# Side-chain changes in a minibinder against a Vibrio SgrR family regulator

Target, an SgrR family transcriptional regulator from Vibrio: MSDLTLLRYYTRLTVLGVGQEIKVSLTQVAECLFTSPRHARNLVAKMQQQGWLKWQPKVGRNQRSILRLNLDLDTIKQTLAKEQILAGKYEKALTILDNDEVVFGRLLQSTSGASIPNQL

Starting minibinder, 67 residues: SLKANLLRQAIIDHFEDDGEMTDEDIEVYAKYDGAEEAVEKAIEYAKKNGEEDLLYYLNKIKERIAQ

The site combines hydrophobic target residues (F34, F104, L107) with a polar stretch from T35 to H39, flanked by Y9 and several basic side chains. The binder's first helix sets L6 and A10 against F34 and presents D13, H14, D17 and D18 to the polar surface. Its second helix and an adjoining loop add D25, V28, Y29 and Y32.

All structures and binding effects described here are inferred by computation, not observed. Each step alters the parent, meaning the best design up to that point.

## 1. Q9H+Y29Q

With Q9H+Y29Q in place, the target is predicted to be engaged far worse than by the parent. Binder Q9, in the first helix, only grazes target R8 and R12, whereas Y29, in the second, rests on target T35 and hydrogen-bonds to it. The variant has no reliable placement. Losing the tyrosine seems the likelier cause, although the changes are not separated.

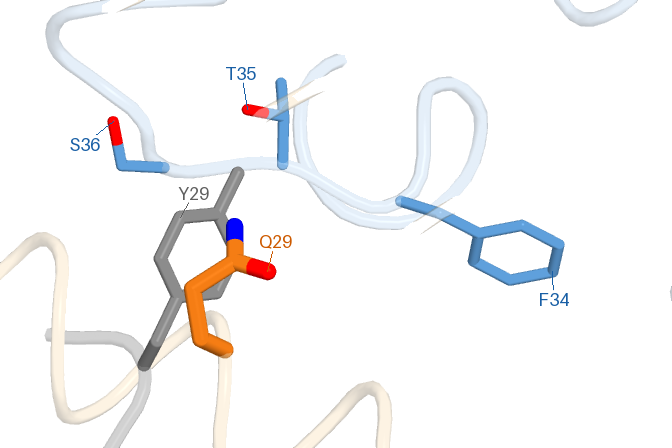
Y29Q beside target F34, T35 and S36, with the old side chain gray, the new one orange and target residues blue. Here and below, any dashes link polar atoms that lie close in one sampled model; the text follows the consensus of the predictions, so the two can differ.

## 2. D25E+Y32H

Checked in silico, D25E+Y32H looks like a downgrade. In the second helix, E25 keeps the aspartate's hydrogen bond to target S36 and salt bridge to R38. In the loop, H32 still meets target F34 and reaches S112, but lacks the tyrosine's bond to the T35 backbone. Binder Y29 also loses its bond to T35, so weaker anchoring there may explain the decline.

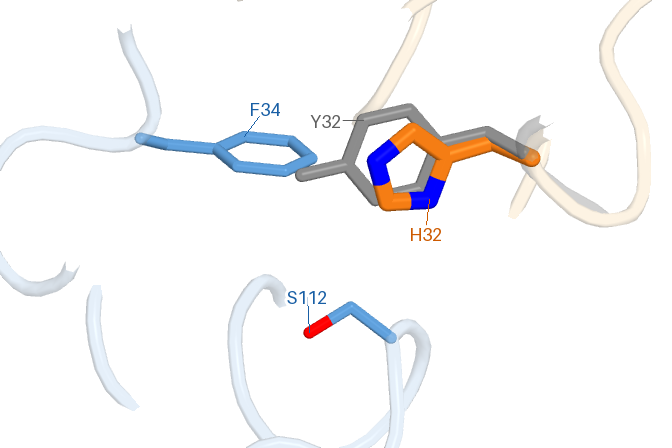
Y32H with target F34 and S112, the old binder laid onto the new pose.

## 3. K3L+D25T

K3L+D25T is predicted to weaken binding greatly. Binder K3, near the start of the first helix, merely brushes target Q119, while D25 holds target S36 and R38. Threonine is too short and uncharged to be expected to replace that salt bridge, a plausible reason why no dependable complex emerges. The starting design remains the parent.

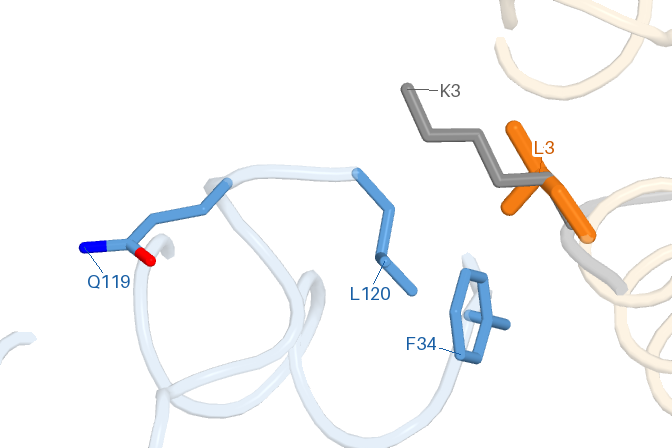
K3L near target F34, Q119 and L120, the variant laid onto the earlier pose.

## 4. D13S+H14D

D13S+H14D improves the predicted affinity for the target and becomes the parent. Both positions lie in the first helix. D13 had formed salt bridges with target R8 and R12; S13 instead hydrogen-bonds to target Y9 and H39. H14 had bonded to target Y9 and T35; D14 bonds to S36, makes a backbone-mediated bond with H39 and stays against that histidine.

The binder shifts, bringing its L2 onto target V103 and moving its A10 from target F34 to T35. A small carboxylate may suit the hydroxyl of S36 and its basic surroundings, but the gain belongs to the pair and the new pose together.

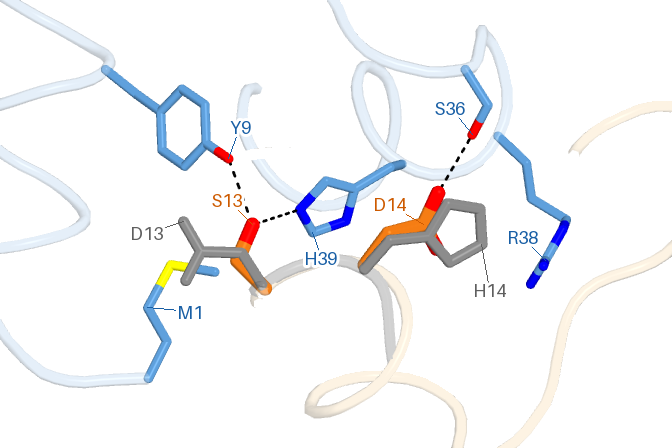
D13S+H14D with target Y9, S36, R38 and H39, the old binder laid onto the new pose.

## 5. D18N+D25E

For the binder carrying D18N+D25E, the computed association is disfavored relative to the parent. N18, in the first helix, still lies against target R38 but cannot form the aspartate's salt bridge. E25 keeps its own bridge to R38, while binder V28 leaves target P37. Either the lost charge or the longer acid could be responsible, and D25E has now appeared in both variants that plainly decline.

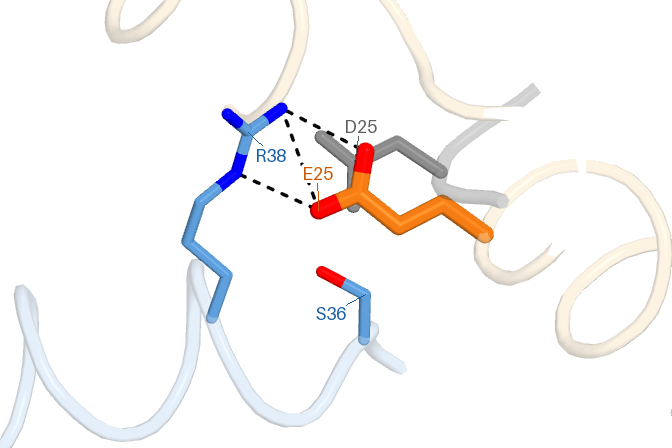
D25E beside target S36 and R38.

## 6. D14N+D18N+D25S

With D14N+D18N+D25S in place, modelled engagement is far poorer than the parent's, and the binder finds no trustworthy position. D14 had bonded to target S36 and H39, while D18 and D25 had paired with R38. The replacements can still make hydrogen bonds, which suggests that neutral polar groups are not enough across this basic patch.

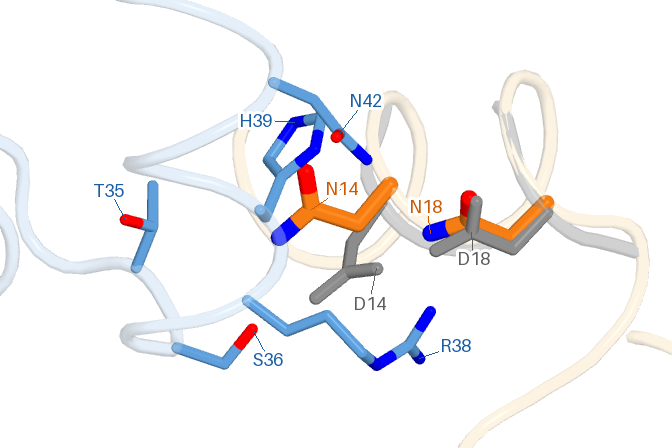
D14N+D18N near target S36, R38, H39 and N42, the variant laid onto the earlier pose.

## 7. L6Y+L7I+Y29D

In silico, L6Y+L7I+Y29D looks like a severe downgrade. In the parent, the first-helix leucines both touch target F34, with L6 also meeting R12 and F104, and Y29 covers target T35 and S36. The changes add bulk at position 6, branch position 7 next to the backbone and remove the ring at 29. Without a credible complex, the loss cannot be apportioned.

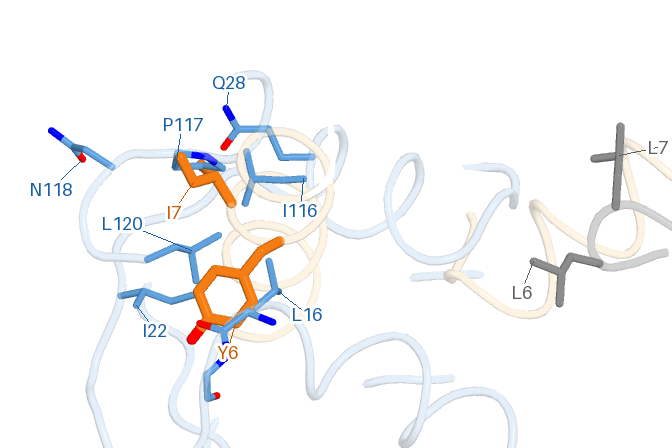
L6Y+L7I with target L16, I22, I116 and L120, the variant laid onto the earlier pose.

## 8. L2E+K3L

L2E+K3L has essentially no effect on predicted binding. At the start of the first helix, E2 retains the leucine's contact with target V103, gives up L107 and gains a salt bridge to R106. L3 keeps the lysine's contact with L107 and adds F34. These exchanges may offset one another, or both may matter little. The parent is unchanged.

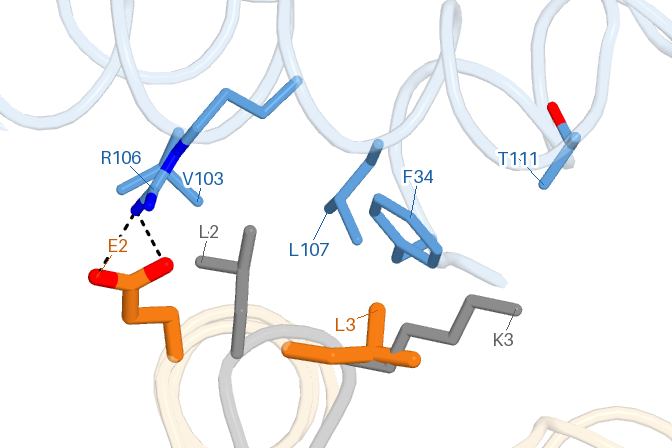
L2E+K3L with target F34, V103, R106 and L107.

## 9. K3L+S13D

K3L+S13D raises the computed affinity, and both changes are carried forward. L3 again spans target F34 and L107, a greasy surface well matched to leucine. The restored D13 keeps the serine's hydrogen bond to target Y9, drops the one to H39 and touches M1. Binder Y29 regains its bond to target T35.

The split of credit is unknown. However, the new parent differs from the start only by K3L+H14D, so serine at position 13 is not needed for the predicted progress.

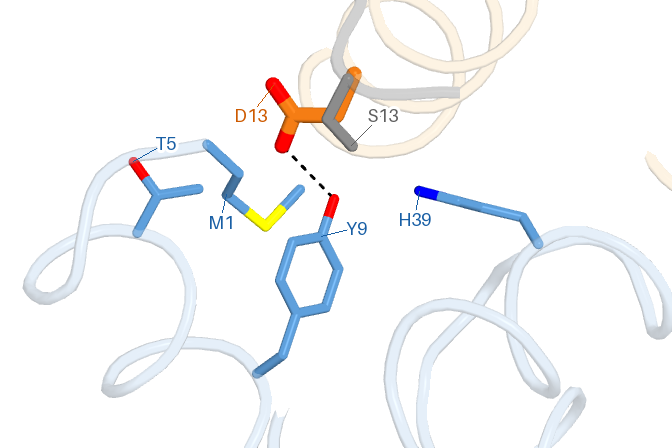
S13D among target M1, T5, Y9 and H39.

## 10. D25N+Y29P

For the binder carrying D25N+Y29P, association is predicted to be strongly disfavored, with no convincing arrangement of the chains. Asparagine removes the charge that paired with target R38. Proline removes the tyrosine's hydrogen bonds to target T35 and the S36 backbone, and may also distort the second helix.

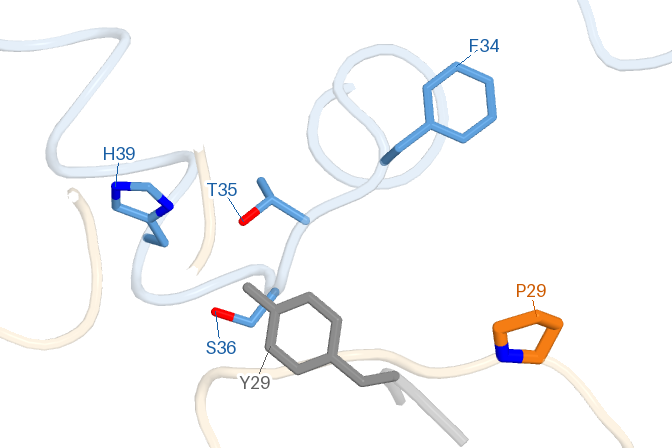
Y29P near target F34, T35, S36 and H39, the variant laid onto the earlier pose.

## 11. D14T+D17V+Y29H

With D14T+D17V+Y29H in place, the target is expected to be held far less well. In the parent's first helix, D14 bonds to target S36, and D17 bonds to H39 and pairs with K46. Threonine and valine remove both charges and favor helices poorly, while histidine lacks the reach of Y29 toward target T35. Any of these could explain why the placement becomes uncertain.

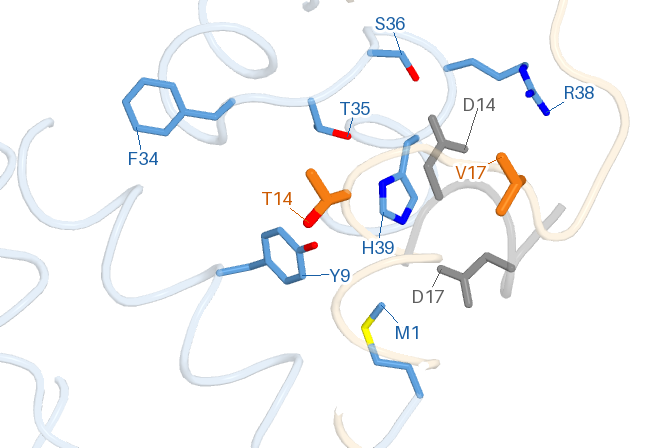
D14T+D17V near target Y9, S36, R38 and H39, the variant laid onto the earlier pose.

## 12. L3M+D13H

Assessed computationally, L3M+D13H comes out about even with the parent, which is retained. M3 keeps target F34 but loses L107. H13 reproduces the aspartate's contacts, touching target M1 and Y9 and hydrogen-bonding to the latter. Position 13 thus seems to need no negative charge in this pose.

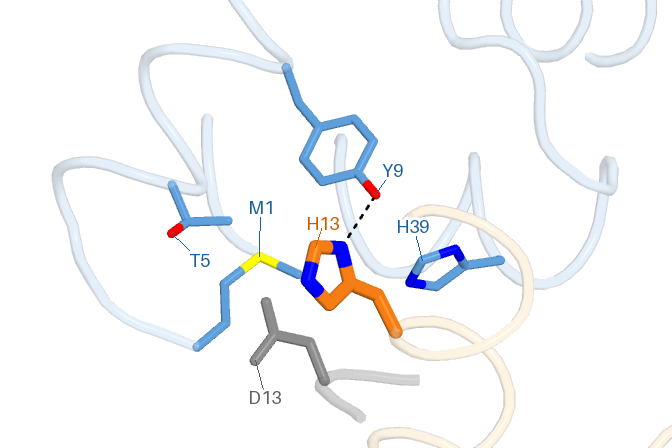
D13H among target M1, T5, Y9 and H39.

## 13. L3N+D13Y

L3N+D13Y weakens modelled binding. The polar N3 makes no lasting contact where leucine covered target F34 and L107, and binder L2 slips off target V103. Y13 leans on target T5 and Y9 but loses the hydrogen bond. The comparison with step 12 suggests that hydrophobic cover at position 3, the bond to Y9, or both are worth keeping.

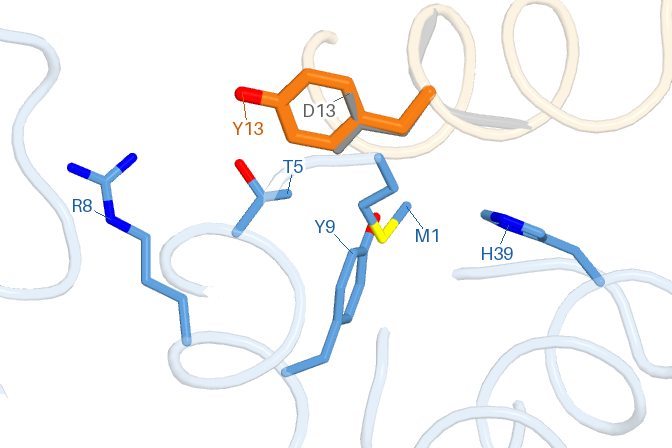
D13Y with target M1, T5, Y9 and H39, the old binder laid onto the new pose.

## 14. L6M+L7F+D13N

L6M+L7F+D13N sharply lowers the expected affinity and leaves the binder's position unresolved. The parent's L6 sits against target R12, F34 and F104, L7 only skims F34, and D13 bonds to Y9. Since position 13 has already accepted a side chain without a negative charge, suspicion falls more on the reshaped hydrophobic pair, perhaps through crowding near F34.

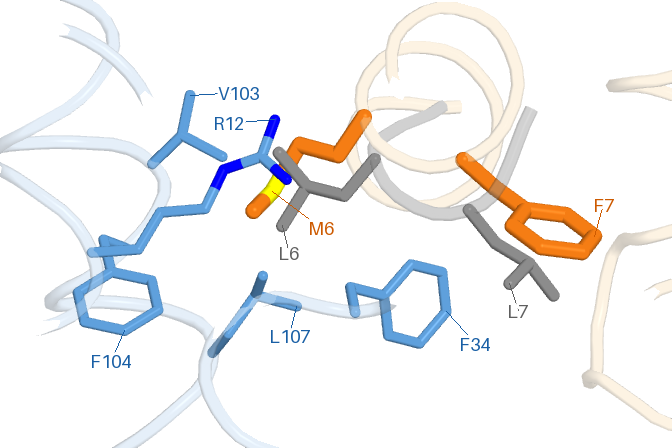
L6M+L7F with target R12, F34, F104 and L107.

## 15. L2M+D18N+E20R

For the binder carrying L2M+D18N+E20R, the predicted association is favored over the parent, and all the changes are kept. M2 touches target L107 where leucine touched V103. N18 preserves a hydrogen bond to target N42 but gives up R38. In the loop after the first helix, E20 had made a backbone-mediated bond with R38, whereas R20 places a like charge near it.

These contacts do not explain the gain. The result does suggest that the salt bridge from position 18 is dispensable here, with D25 still paired to target R38.

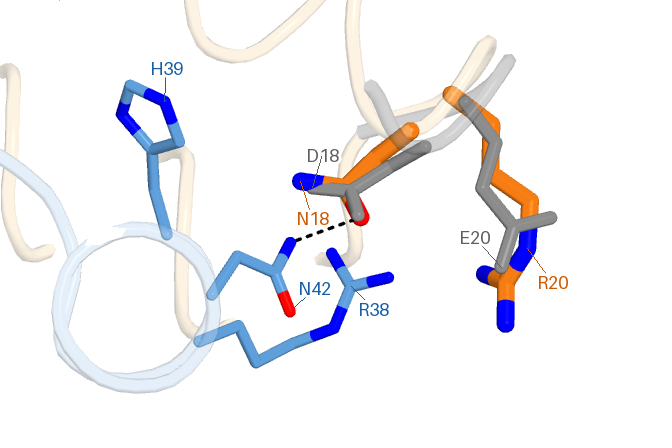
D18N+E20R beside target R38, H39 and N42.

## 16. D14H+D25N

With D14H+D25N in place, computed engagement falls far below the parent's, and no reliable complex forms. The original histidine returns in place of the aspartate that bonded to target S36, and N25 cannot keep the salt bridge to R38. With positions 18 and 20 no longer acidic, that arginine is probably left without a compensating charge.

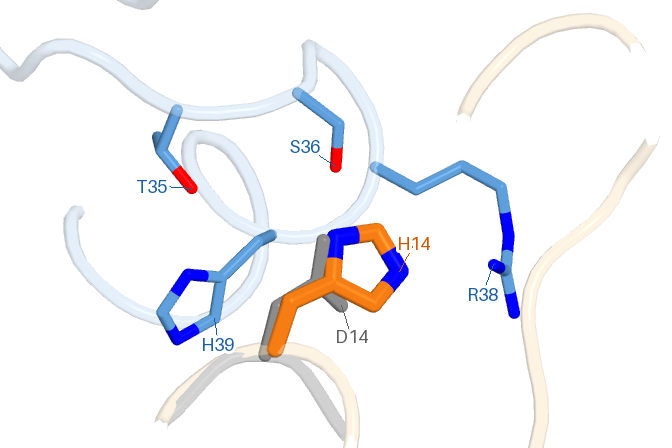
D14H near target T35, S36, R38 and H39, the variant laid onto the earlier pose.

## 17. M2E+Y29F

Evaluated in silico, M2E+Y29F appears to be a major downgrade, again without a dependable pose. M2 had touched target L107, and Y29 had bonded to target T35 and the S36 backbone. Phenylalanine keeps the ring but lacks the hydroxyl. Glutamate at position 2 was tolerated in step 8, which points to the hydroxyl, although that parent was different.

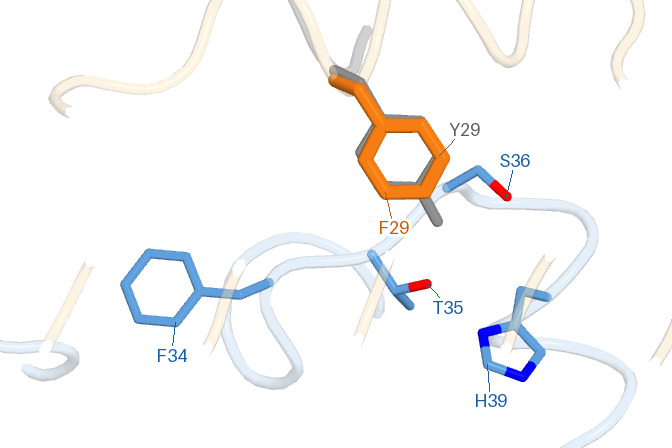
Y29F near target F34, T35, S36 and H39, the variant laid onto the earlier pose.

## 18. L6M+Y32M

L6M+Y32M is predicted to weaken binding substantially. M6 keeps the leucine's contacts with target R12 and F34 and adds F104. M32 still touches target F34 and T35 but loses the tyrosine's hydrogen bonds to the backbone of A30 and T35. Binder D14 also loses its bond to target S36, and D17 its bridge to K46. The missing tyrosine may loosen the polar network, though L6M also featured in the large decline of step 14.

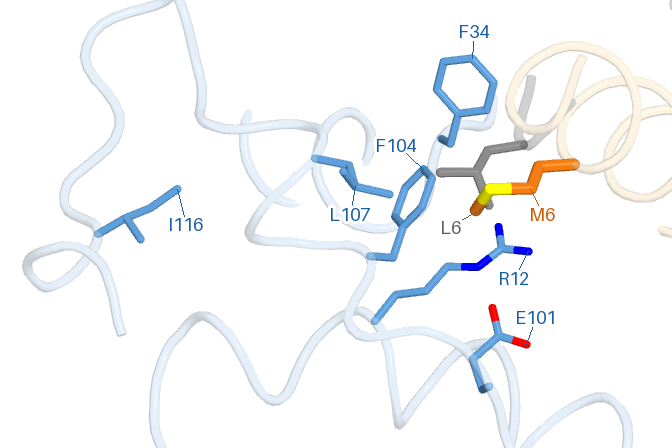
L6M with target R12, F34, F104 and L107.

## The final design and what the target wants

The best design is that of step 15, which differs from the start by L2M+K3L+H14D+D18N+E20R. It is predicted to bind far better than the start, with a confidently modelled interface.

Final sequence: SMLANLLRQAIIDDFEDNGRMTDEDIEVYAKYDGAEEAVEKAIEYAKKNGEEDLLYYLNKIKERIAQ

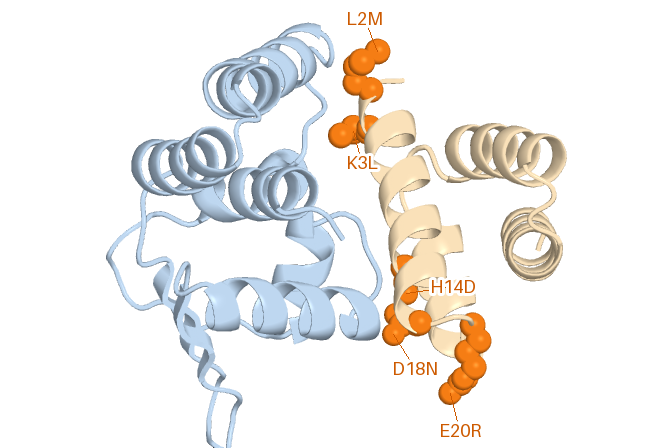
The final complex, with the target pale blue, the binder pale orange and side chains that differ from the start as orange spheres.

The predictions favor a binder that surrounds target F34 with aliphatic side chains: leucine at binder positions 6 and 7, and leucine or methionine at 3. Beside these, they favor tyrosines at 29 and 32, whose rings cover the target's F34–S36 loop and whose hydroxyls can bond to it. The polar surface is best met by aspartates, with binder D14 at target S36, D17 at H39 and K46, and D25 at R38.

Other positions appear more permissive. Serine, aspartate and histidine at 13 all bond to target Y9, position 18 can reach target N42 without a charge, and position 2 accepts varied side chains. Nothing shows that R20 is helpful in itself.

The changes to avoid, on these predictions, are replacing either tyrosine, altering D25 even to glutamate, removing the charge at 14 or 17, reshaping L6 and L7, and placing a small polar residue at 3. Because every step combines changes, these preferences are inferred from patterns across variants, and none is established for a residue alone.